The binder covers a largely acidic surface on a toxin from Enterobacterales: a pair of helices, the strands beside them, a short loop and the C-terminal tail. It is an antibody Fv, made of a heavy and a light variable domain. All structures and binding effects described here are computed, and none has been measured.

Target sequence: MYKLSELADEDIYNIASYTIRHFGVTQAKLYHENLAKVFELLAKNPELGAECNWICSDIRRFQYKKHGIYYITLSNDILISRVLHQSIDIDVQDFPEHE

Starting design: VH: QVQLVQSGAEVKKPGASVKVSCKASGYTFYSYRMNWVRQAPGQGLEWMGWINPGSGNTDYAQKVQGRVTMTADTSTSTAYMDLRSLRSDDTAVYYCARESYSRDGRLTMVWGQGTTVTVSS VL: DIVMTQTPLSLSVTPGQPASISCKSSQSYFYVFWKNNLYWYLQKPGQPPQLLIYEVSNRASGVPDRFSGSGSGTDFTLKISRVEAEDVGIYYCMQKFFTRNTFGQGTKVEIK

Predicted structure:
Amino acid sequence: MYKLSELADEDIYNIASYTIRHFGVTQAKLYHENLAKVFELLAKNPELGAECNWICSDIRRFQYKKHGIYYITLSNDILISRVLHQSIDIDVQDFPEHE
Amino acid sequence: QVQLVQSGAEVKKPGASVKVSCKASGYTFYSYRMNWVRQAPGQGLEWMGWINPGSGNTDYAQKVQGRVTMTADTSTSTAYMDLRSLRSDDTAVYYCARESYSRDGRLTMVWGQGTTVTVSS
Amino acid sequence: DIVMTQTPLSLSVTPGQPASISCKSSQSYFYVFWKNNLYWYLQKPGQPPQLLIYEVSNRASGVPDRFSGSGSGTDFTLKISRVEAEDVGIYYCMQKFFTRNTFGQGTKVEIK
């Protein structure tokens, strides 16, 4: 299973808003349905993402279309930490850490 | 330990403004949203909005849109909620709250102790 | 805006008896990421609210197993299998839609 951080929720909401404005509701829904399938795949196969140790301990990155999906492994789940457009400067972004 | 410590009680007149602070400790402040929730006497909980301290982004409940400004100072790990043009029905206890997933995958919530704001003539 | 409606608004329960609280949303939410977005809080007298149930049916840390949540779509239920004196307080459901949160009006639970 996968969980979404509040920052990832915000990222996904912003992607939906952009897609609706530029491509319409149908394309936004399709993109988000496909994105959810990618999250499920990563939850089943956490090793698919590359390690990104310079960001946080245990964080991994998986590229999907124009976005990087950043996640960490929890006991029985993954936590989707951020979903960031590939053009965004990673060094200025904040990533939630689990407790 | 994660802690949220809020500023003290305030008494204000209608038309004034109030700014409530919420000082966070025990976690990376800018990596989590801060939510604000209020409760009028004898009434239920009302979500007011959140701030993302890292980006400065906010989202406000429609009922308070236009009268509220939420800010954060990452150098002091302190979130602020500024409510303007106060009315008597703004009398409430104001809470800050933060959610997080623990390592075992469970959701946890931390609430501030609450700040009583009284608006009276 | 969505409206969350709780029933009943007040319950008086004999200790050891079950209790059930209903929460209805004015809107059904279809986005894949937010369809399990219903939460239950307990506010005991003189305390800040505390999380009981998240994502419809998951108990928060330290919450006894006599509390259970269920539901889907617009209709959600919190059940207490055997009410104890420490369960007194006001119970709130809350639903997230996109990045916004909405509380129900609350259900006061008292011991007879």

Binder residues carry the prefix H: or L: for the heavy or light chain, and residues without a prefix belong to the target. Numbering is sequential along each chain and follows no antibody scheme. Each mutant is made from, and compared with, the template, meaning the best design so far.

## Mutant 1

Q: What happens when we change L:Lys96 to His in CDR-L3?

A: The mutant is predicted to bind much more weakly. The lysine forms a salt bridge with Glu6, on the target's first helix. With histidine the complex cannot be modelled reliably, so its contacts are unknown. A shorter, mostly uncharged side chain is probably a poor partner for this acidic patch. The starting design remains the template.

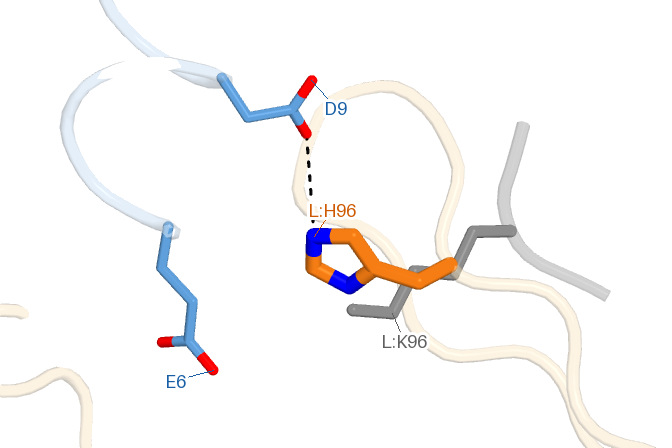
L:Lys96 to His near Glu6 and Asp9, with the old side chain gray, the new one orange and target residues blue. In every panel, a dashed line is a polar contact in that particular model; the discussion ignores those that don't recur across predictions.

## Mutant 2

Q: How does H:Arg33 to Gly, in CDR-H1, affect binding?

A: It is predicted to be beneficial. Arginine lies against Glu6 and pairs with Glu10, whereas glycine hydrogen-bonds to Glu6 through its backbone. H:Trp50 also gains a hydrogen bond to Glu6, and L:Phe98 meets Asp9 and Glu10, although L:Thr99 leaves Tyr13. Removing the long side chain may let its neighbours settle against the helix, repaying the lost salt bridge. This mutant becomes the template.

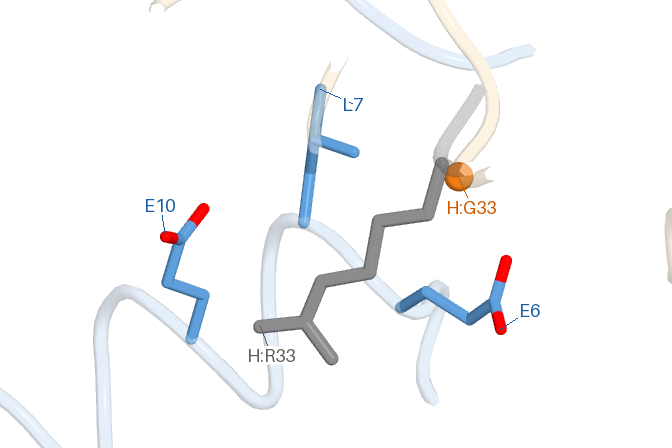
H:Arg33 to Gly, with Glu6, Leu7 and Glu10.

## Mutant 3

Q: What should we expect from H:Trp50 to Asn in CDR-H2?

A: This is expected to be a far weaker binder. Tryptophan rests against Glu6 and Glu10 and hydrogen-bonds to Glu6. The asparagine mutant yields no trustworthy bound structure, but the small amide presumably cannot replace the broad indole ring. We keep the tryptophan.

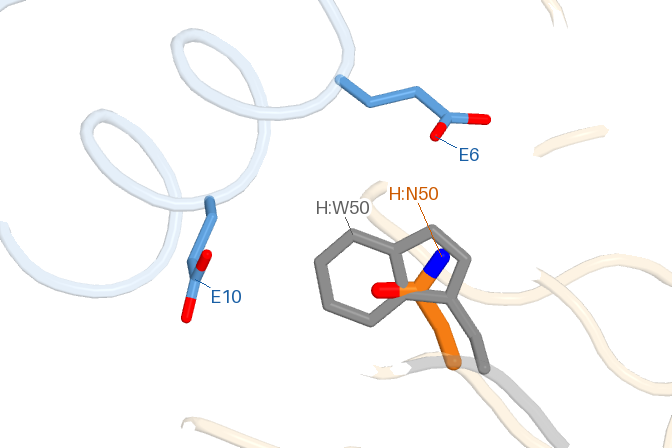
H:Trp50 to Asn, with Glu6 and Glu10.

## Mutant 4

Q: And L:Asn101 to Lys, back in CDR-L3?

A: Much tighter binding is predicted. Asparagine has no consistent contact with the target, while lysine reaches Glu6 and forms a salt bridge. L:Lys96 switches its own bridge from Glu6 to Asp9, so a likely explanation is that both acids now have a positive partner. Nearby, L:Phe98 takes over from L:Trp34 against Ile12 and yields Glu10 to L:Thr99. The substitution joins the template.

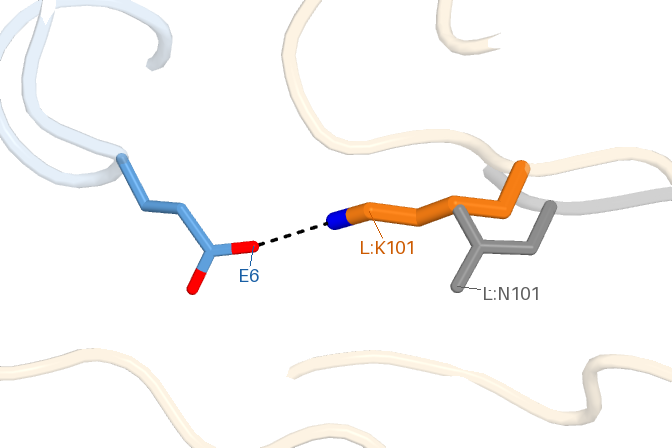
L:Asn101 to Lys beside Glu6.

## Mutant 5

Q: In CDR-H3, what does H:Thr108 to Tyr do?

A: It is predicted to be strongly deleterious. Threonine only grazes Glu99, the target's last residue, and tyrosine both leans on it and hydrogen-bonds to it. However, H:Ser31 loses its hydrogen bonds to the backbone of Gln93 and Phe95, and H:Tyr30 slides from Gln93 to Asp94. The larger ring may win its local contact by displacing the rest of the tail. The template is unchanged.

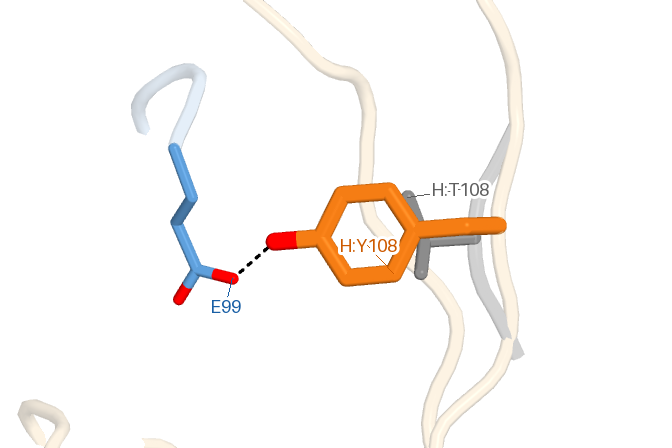
H:Thr108 to Tyr beside the target's Glu99.

## Mutant 6

Q: Suppose we change H:Glu99 to Asp, also in CDR-H3?

A: The mutant is predicted to bind far more weakly. Either acid touches Glu6, placing like charges close together. With aspartate, hydrogen bonds disappear between H:Asn35 and Glu6, H:Ser31 and Gln93, and H:Tyr101 and the target's Glu99. Shortening the side chain seems to unsettle its surroundings without relieving the repulsion. Glutamate stays.

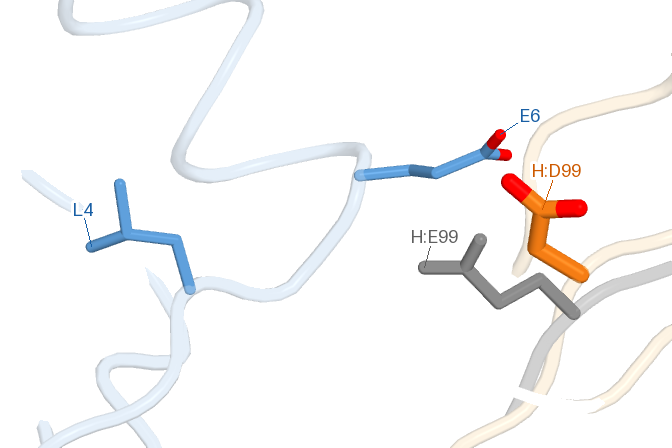
H:Glu99 to Asp, with Leu4 and Glu6.

## Mutant 7

Q: What about H:Glu99 to Phe at the same position?

A: This substitution is predicted to be neutral. Phenylalanine keeps the contact with Glu6 and removes the like charge, but H:Ser31 loses its bonds to the tail backbone and H:Tyr30 moves from Gln93 to Asp94. Gains and losses may cancel. Taken with aspartate, this suggests that side-chain reach matters here and a negative charge is dispensable. The template keeps glutamate.

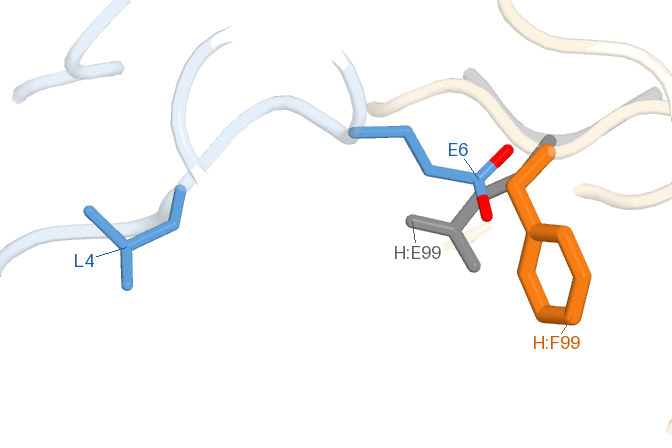
H:Glu99 to Phe, with Leu4 and Glu6.

## Mutant 8

Q: How does H:Thr28 to Ile, in CDR-H1, compare with the template?

A: Predicted binding is about the same. Threonine's hydrogen bond to Glu97 gives way to a nonpolar contact with the same residue. Elsewhere, L:Trp34 gains a hydrogen bond to Asp9 and H:Tyr101 loses its backbone bond to Glu99. It looks like an even trade, and it is not carried forward.

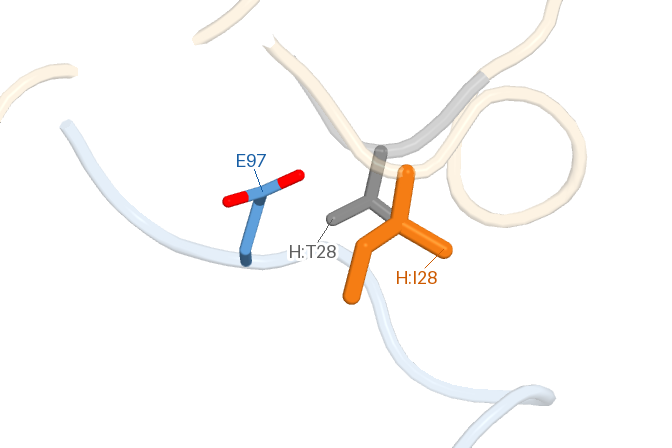
H:Thr28 to Ile beside Glu97.

## Mutant 9

Q: Further along that loop, what follows from H:Tyr30 to Lys?

A: The mutant is expected to be a stronger binder. Tyrosine sits against Gln93, whereas lysine lies along Asp94 and forms a salt bridge with it. Matching the tail's negative charge apparently outweighs the loss of H:Ser31's bonds to the tail backbone and of H:Tyr32's packing against Glu97. This is the new template.

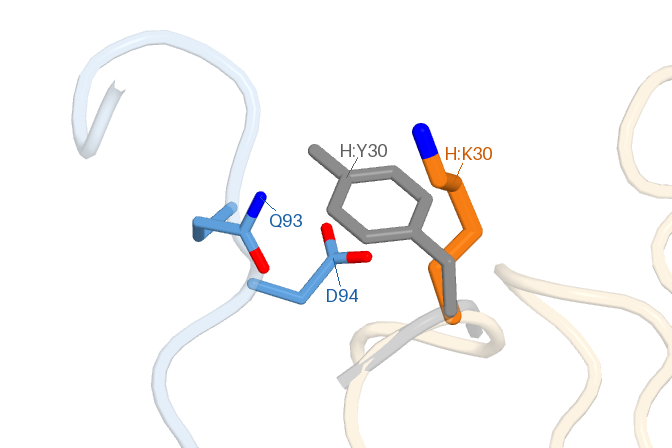
H:Tyr30 to Lys, with Gln93 and Asp94.

## Mutant 10

Q: What is the effect of L:Trp34 to His in CDR-L1?

A: The prediction is neutral. In this template, tryptophan merely brushes Asp9 and Ile12, and histidine makes similarly faint contact with Tyr2, while L:Val32 comes against His32. Neither ring appears to contribute much at this position. The template stands.

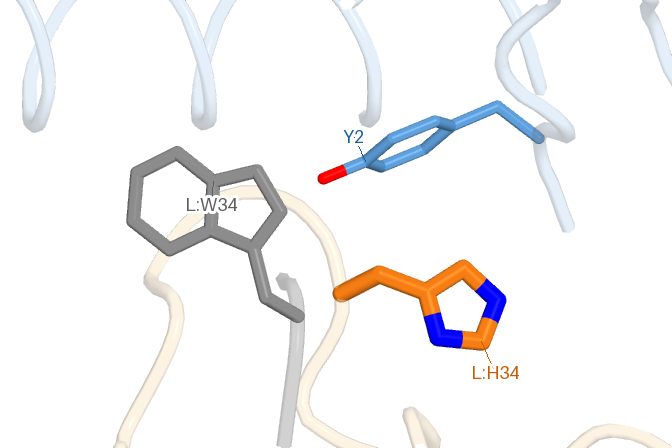
L:Trp34 to His near Tyr2, with the old binder overlaid on the new pose.

## Mutant 11

Q: Returning to CDR-H1, how does H:Ser31 to Met fare?

A: It is predicted to bind more weakly. Serine now only skims Leu7, Asp94, Phe95 and Pro96, and methionine makes fuller contact with those tail residues. Although H:Thr28 gains a hydrogen bond to Glu97, H:Lys30 stops lying along Asp94, and backbone bonds from H:Tyr101 to Glu99 and from H:Arg103 to Ser75 are lost. The added bulk probably nudges the tail out of position, and serine is retained.

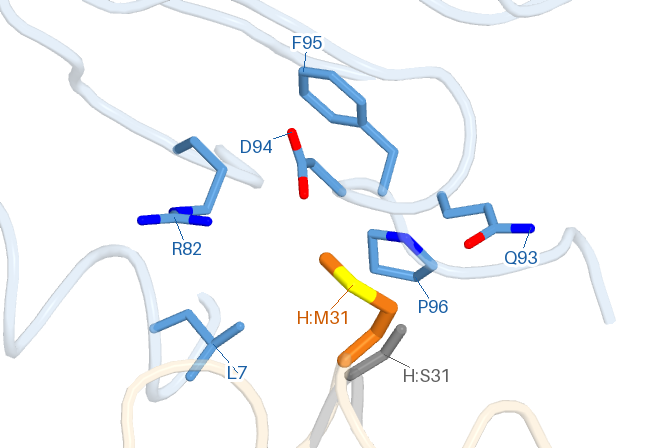
H:Ser31 to Met among Leu7, Arg82, Gln93, Asp94, Phe95 and Pro96.

## Mutant 12

Q: What would you predict for H:Asp104 to Ala in CDR-H3?

A: The substitution is predicted to be highly deleterious. Both side chains make only marginal contact with Ser75 and Asp77, and no other contact changes, so the interface does not explain the result. Aspartate might support the shape of its own loop, but that is conjecture. It stays in the template.

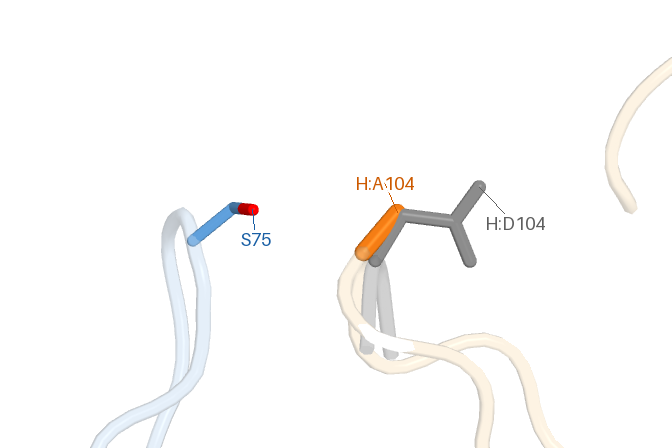
H:Asp104 to Ala beside Ser75.

## Mutant 13

Q: Where does L:Phe98 to Arg, in CDR-L3, take us?

A: A weaker binder is expected. Phenylalanine covers Ile12 and Tyr13, while arginine holds only Tyr13. H:Gly33 gains a backbone bond to Glu6, but L:Lys101 loses its salt bridge there, H:Asn52 leaves Leu7 and L:Thr99 leaves Glu10. Even on an acidic helix, this hydrophobic spot seems to prefer a ring to a positive charge. We keep phenylalanine.

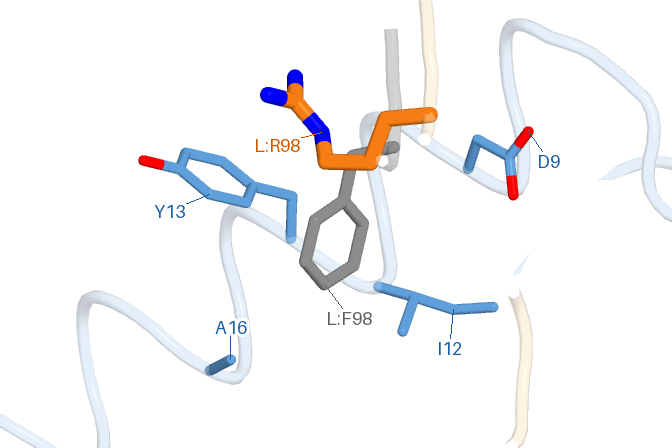
L:Phe98 to Arg, with Asp9, Ile12, Tyr13 and Ala16.

## Mutant 14

Q: What if we change H:Trp50 to Glu in CDR-H2?

A: Binding is predicted to be much weaker. The indole's hydrogen bond to Glu6 and its contacts with Glu6 and Glu10 are replaced by a negative charge close to Glu6. H:Asn52 and L:Thr99 also stop packing against Glu10. Since uncharged asparagine fares badly here too, losing the ring is the likely common cause, with repulsion a possible further cost. Tryptophan remains.

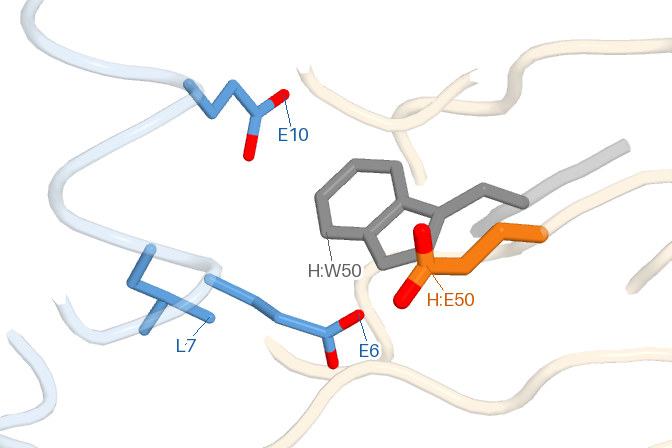
H:Trp50 to Glu, with Glu6, Leu7 and Glu10.

## Mutant 15

Q: How does the binder respond to H:Tyr101 to Lys in CDR-H3?

A: It is predicted to bind far more weakly. Both residues contact Lys3 and Leu79 on the target's strands. The mutant loses the backbone bond to Glu99 and gains a hydrogen bond to the Leu4 backbone, while H:Ser31 bonds to Phe95 and H:Ser100 to Glu99. These additions apparently cannot make up for removing the ring and placing a positive side chain beside Lys3. The template keeps tyrosine.

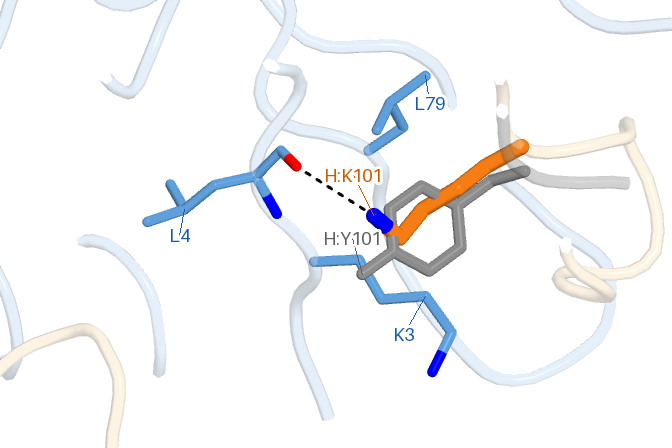
H:Tyr101 to Lys, with Lys3, Leu4 and Leu79.

## The resulting design

The best design combines H:Arg33 to Gly, L:Asn101 to Lys and H:Tyr30 to Lys. It is predicted to bind much more tightly than the starting design, and its interface is modelled with confidence.

Final design: VH: QVQLVQSGAEVKKPGASVKVSCKASGYTFKSYGMNWVRQAPGQGLEWMGWINPGSGNTDYAQKVQGRVTMTADTSTSTAYMDLRSLRSDDTAVYYCARESYSRDGRLTMVWGQGTTVTVSS VL: DIVMTQTPLSLSVTPGQPASISCKSSQSYFYVFWKNNLYWYLQKPGQPPQLLIYEVSNRASGVPDRFSGSGSGTDFTLKISRVEAEDVGIYYCMQKFFTRKTFGQGTKVEIK

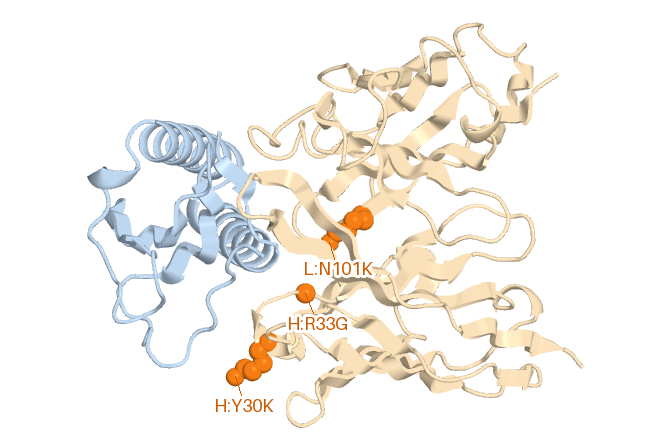
The whole final complex, with the target pale blue, the binder pale orange and the side chains that differ from the start as orange spheres.

## What this target wants from a binder

The predictions favor positive charges placed where they meet particular acids: L:Lys101 at Glu6 and H:Lys30 at Asp94. L:Lys96 is also preferred to histidine, at least in the starting design. Positive charge is not favored everywhere, since glycine does better than arginine at H:33, and the aromatic residues at L:98 and H:101 do better than their basic replacements.

Rings carry much of the modelled interface. H:Trp50 covers Glu6 and Glu10, H:Tyr101 covers Lys3 and Leu79, and L:Phe98 covers Ile12 and Tyr13. L:Phe33 sits in a mostly hydrophobic pocket that includes Tyr2, Leu4, Leu35 and Phe39, though no mutant tests it. Also untested are the hydrogen bonds from H:Asn52 and H:Asn57 to Glu10, the backbone bonds of H:Arg103, and the salt bridges from H:Arg98 to Glu99 and L:Glu55 to Lys3.

The predictions argue against trading the rings at H:50, H:101 or L:98 for polar or charged side chains, adding bulk beside the tail at H:31 or H:108, shortening H:Glu99 to Asp, or reducing H:Asp104 to Ala. A new contact is best judged together with what it costs elsewhere in the interface.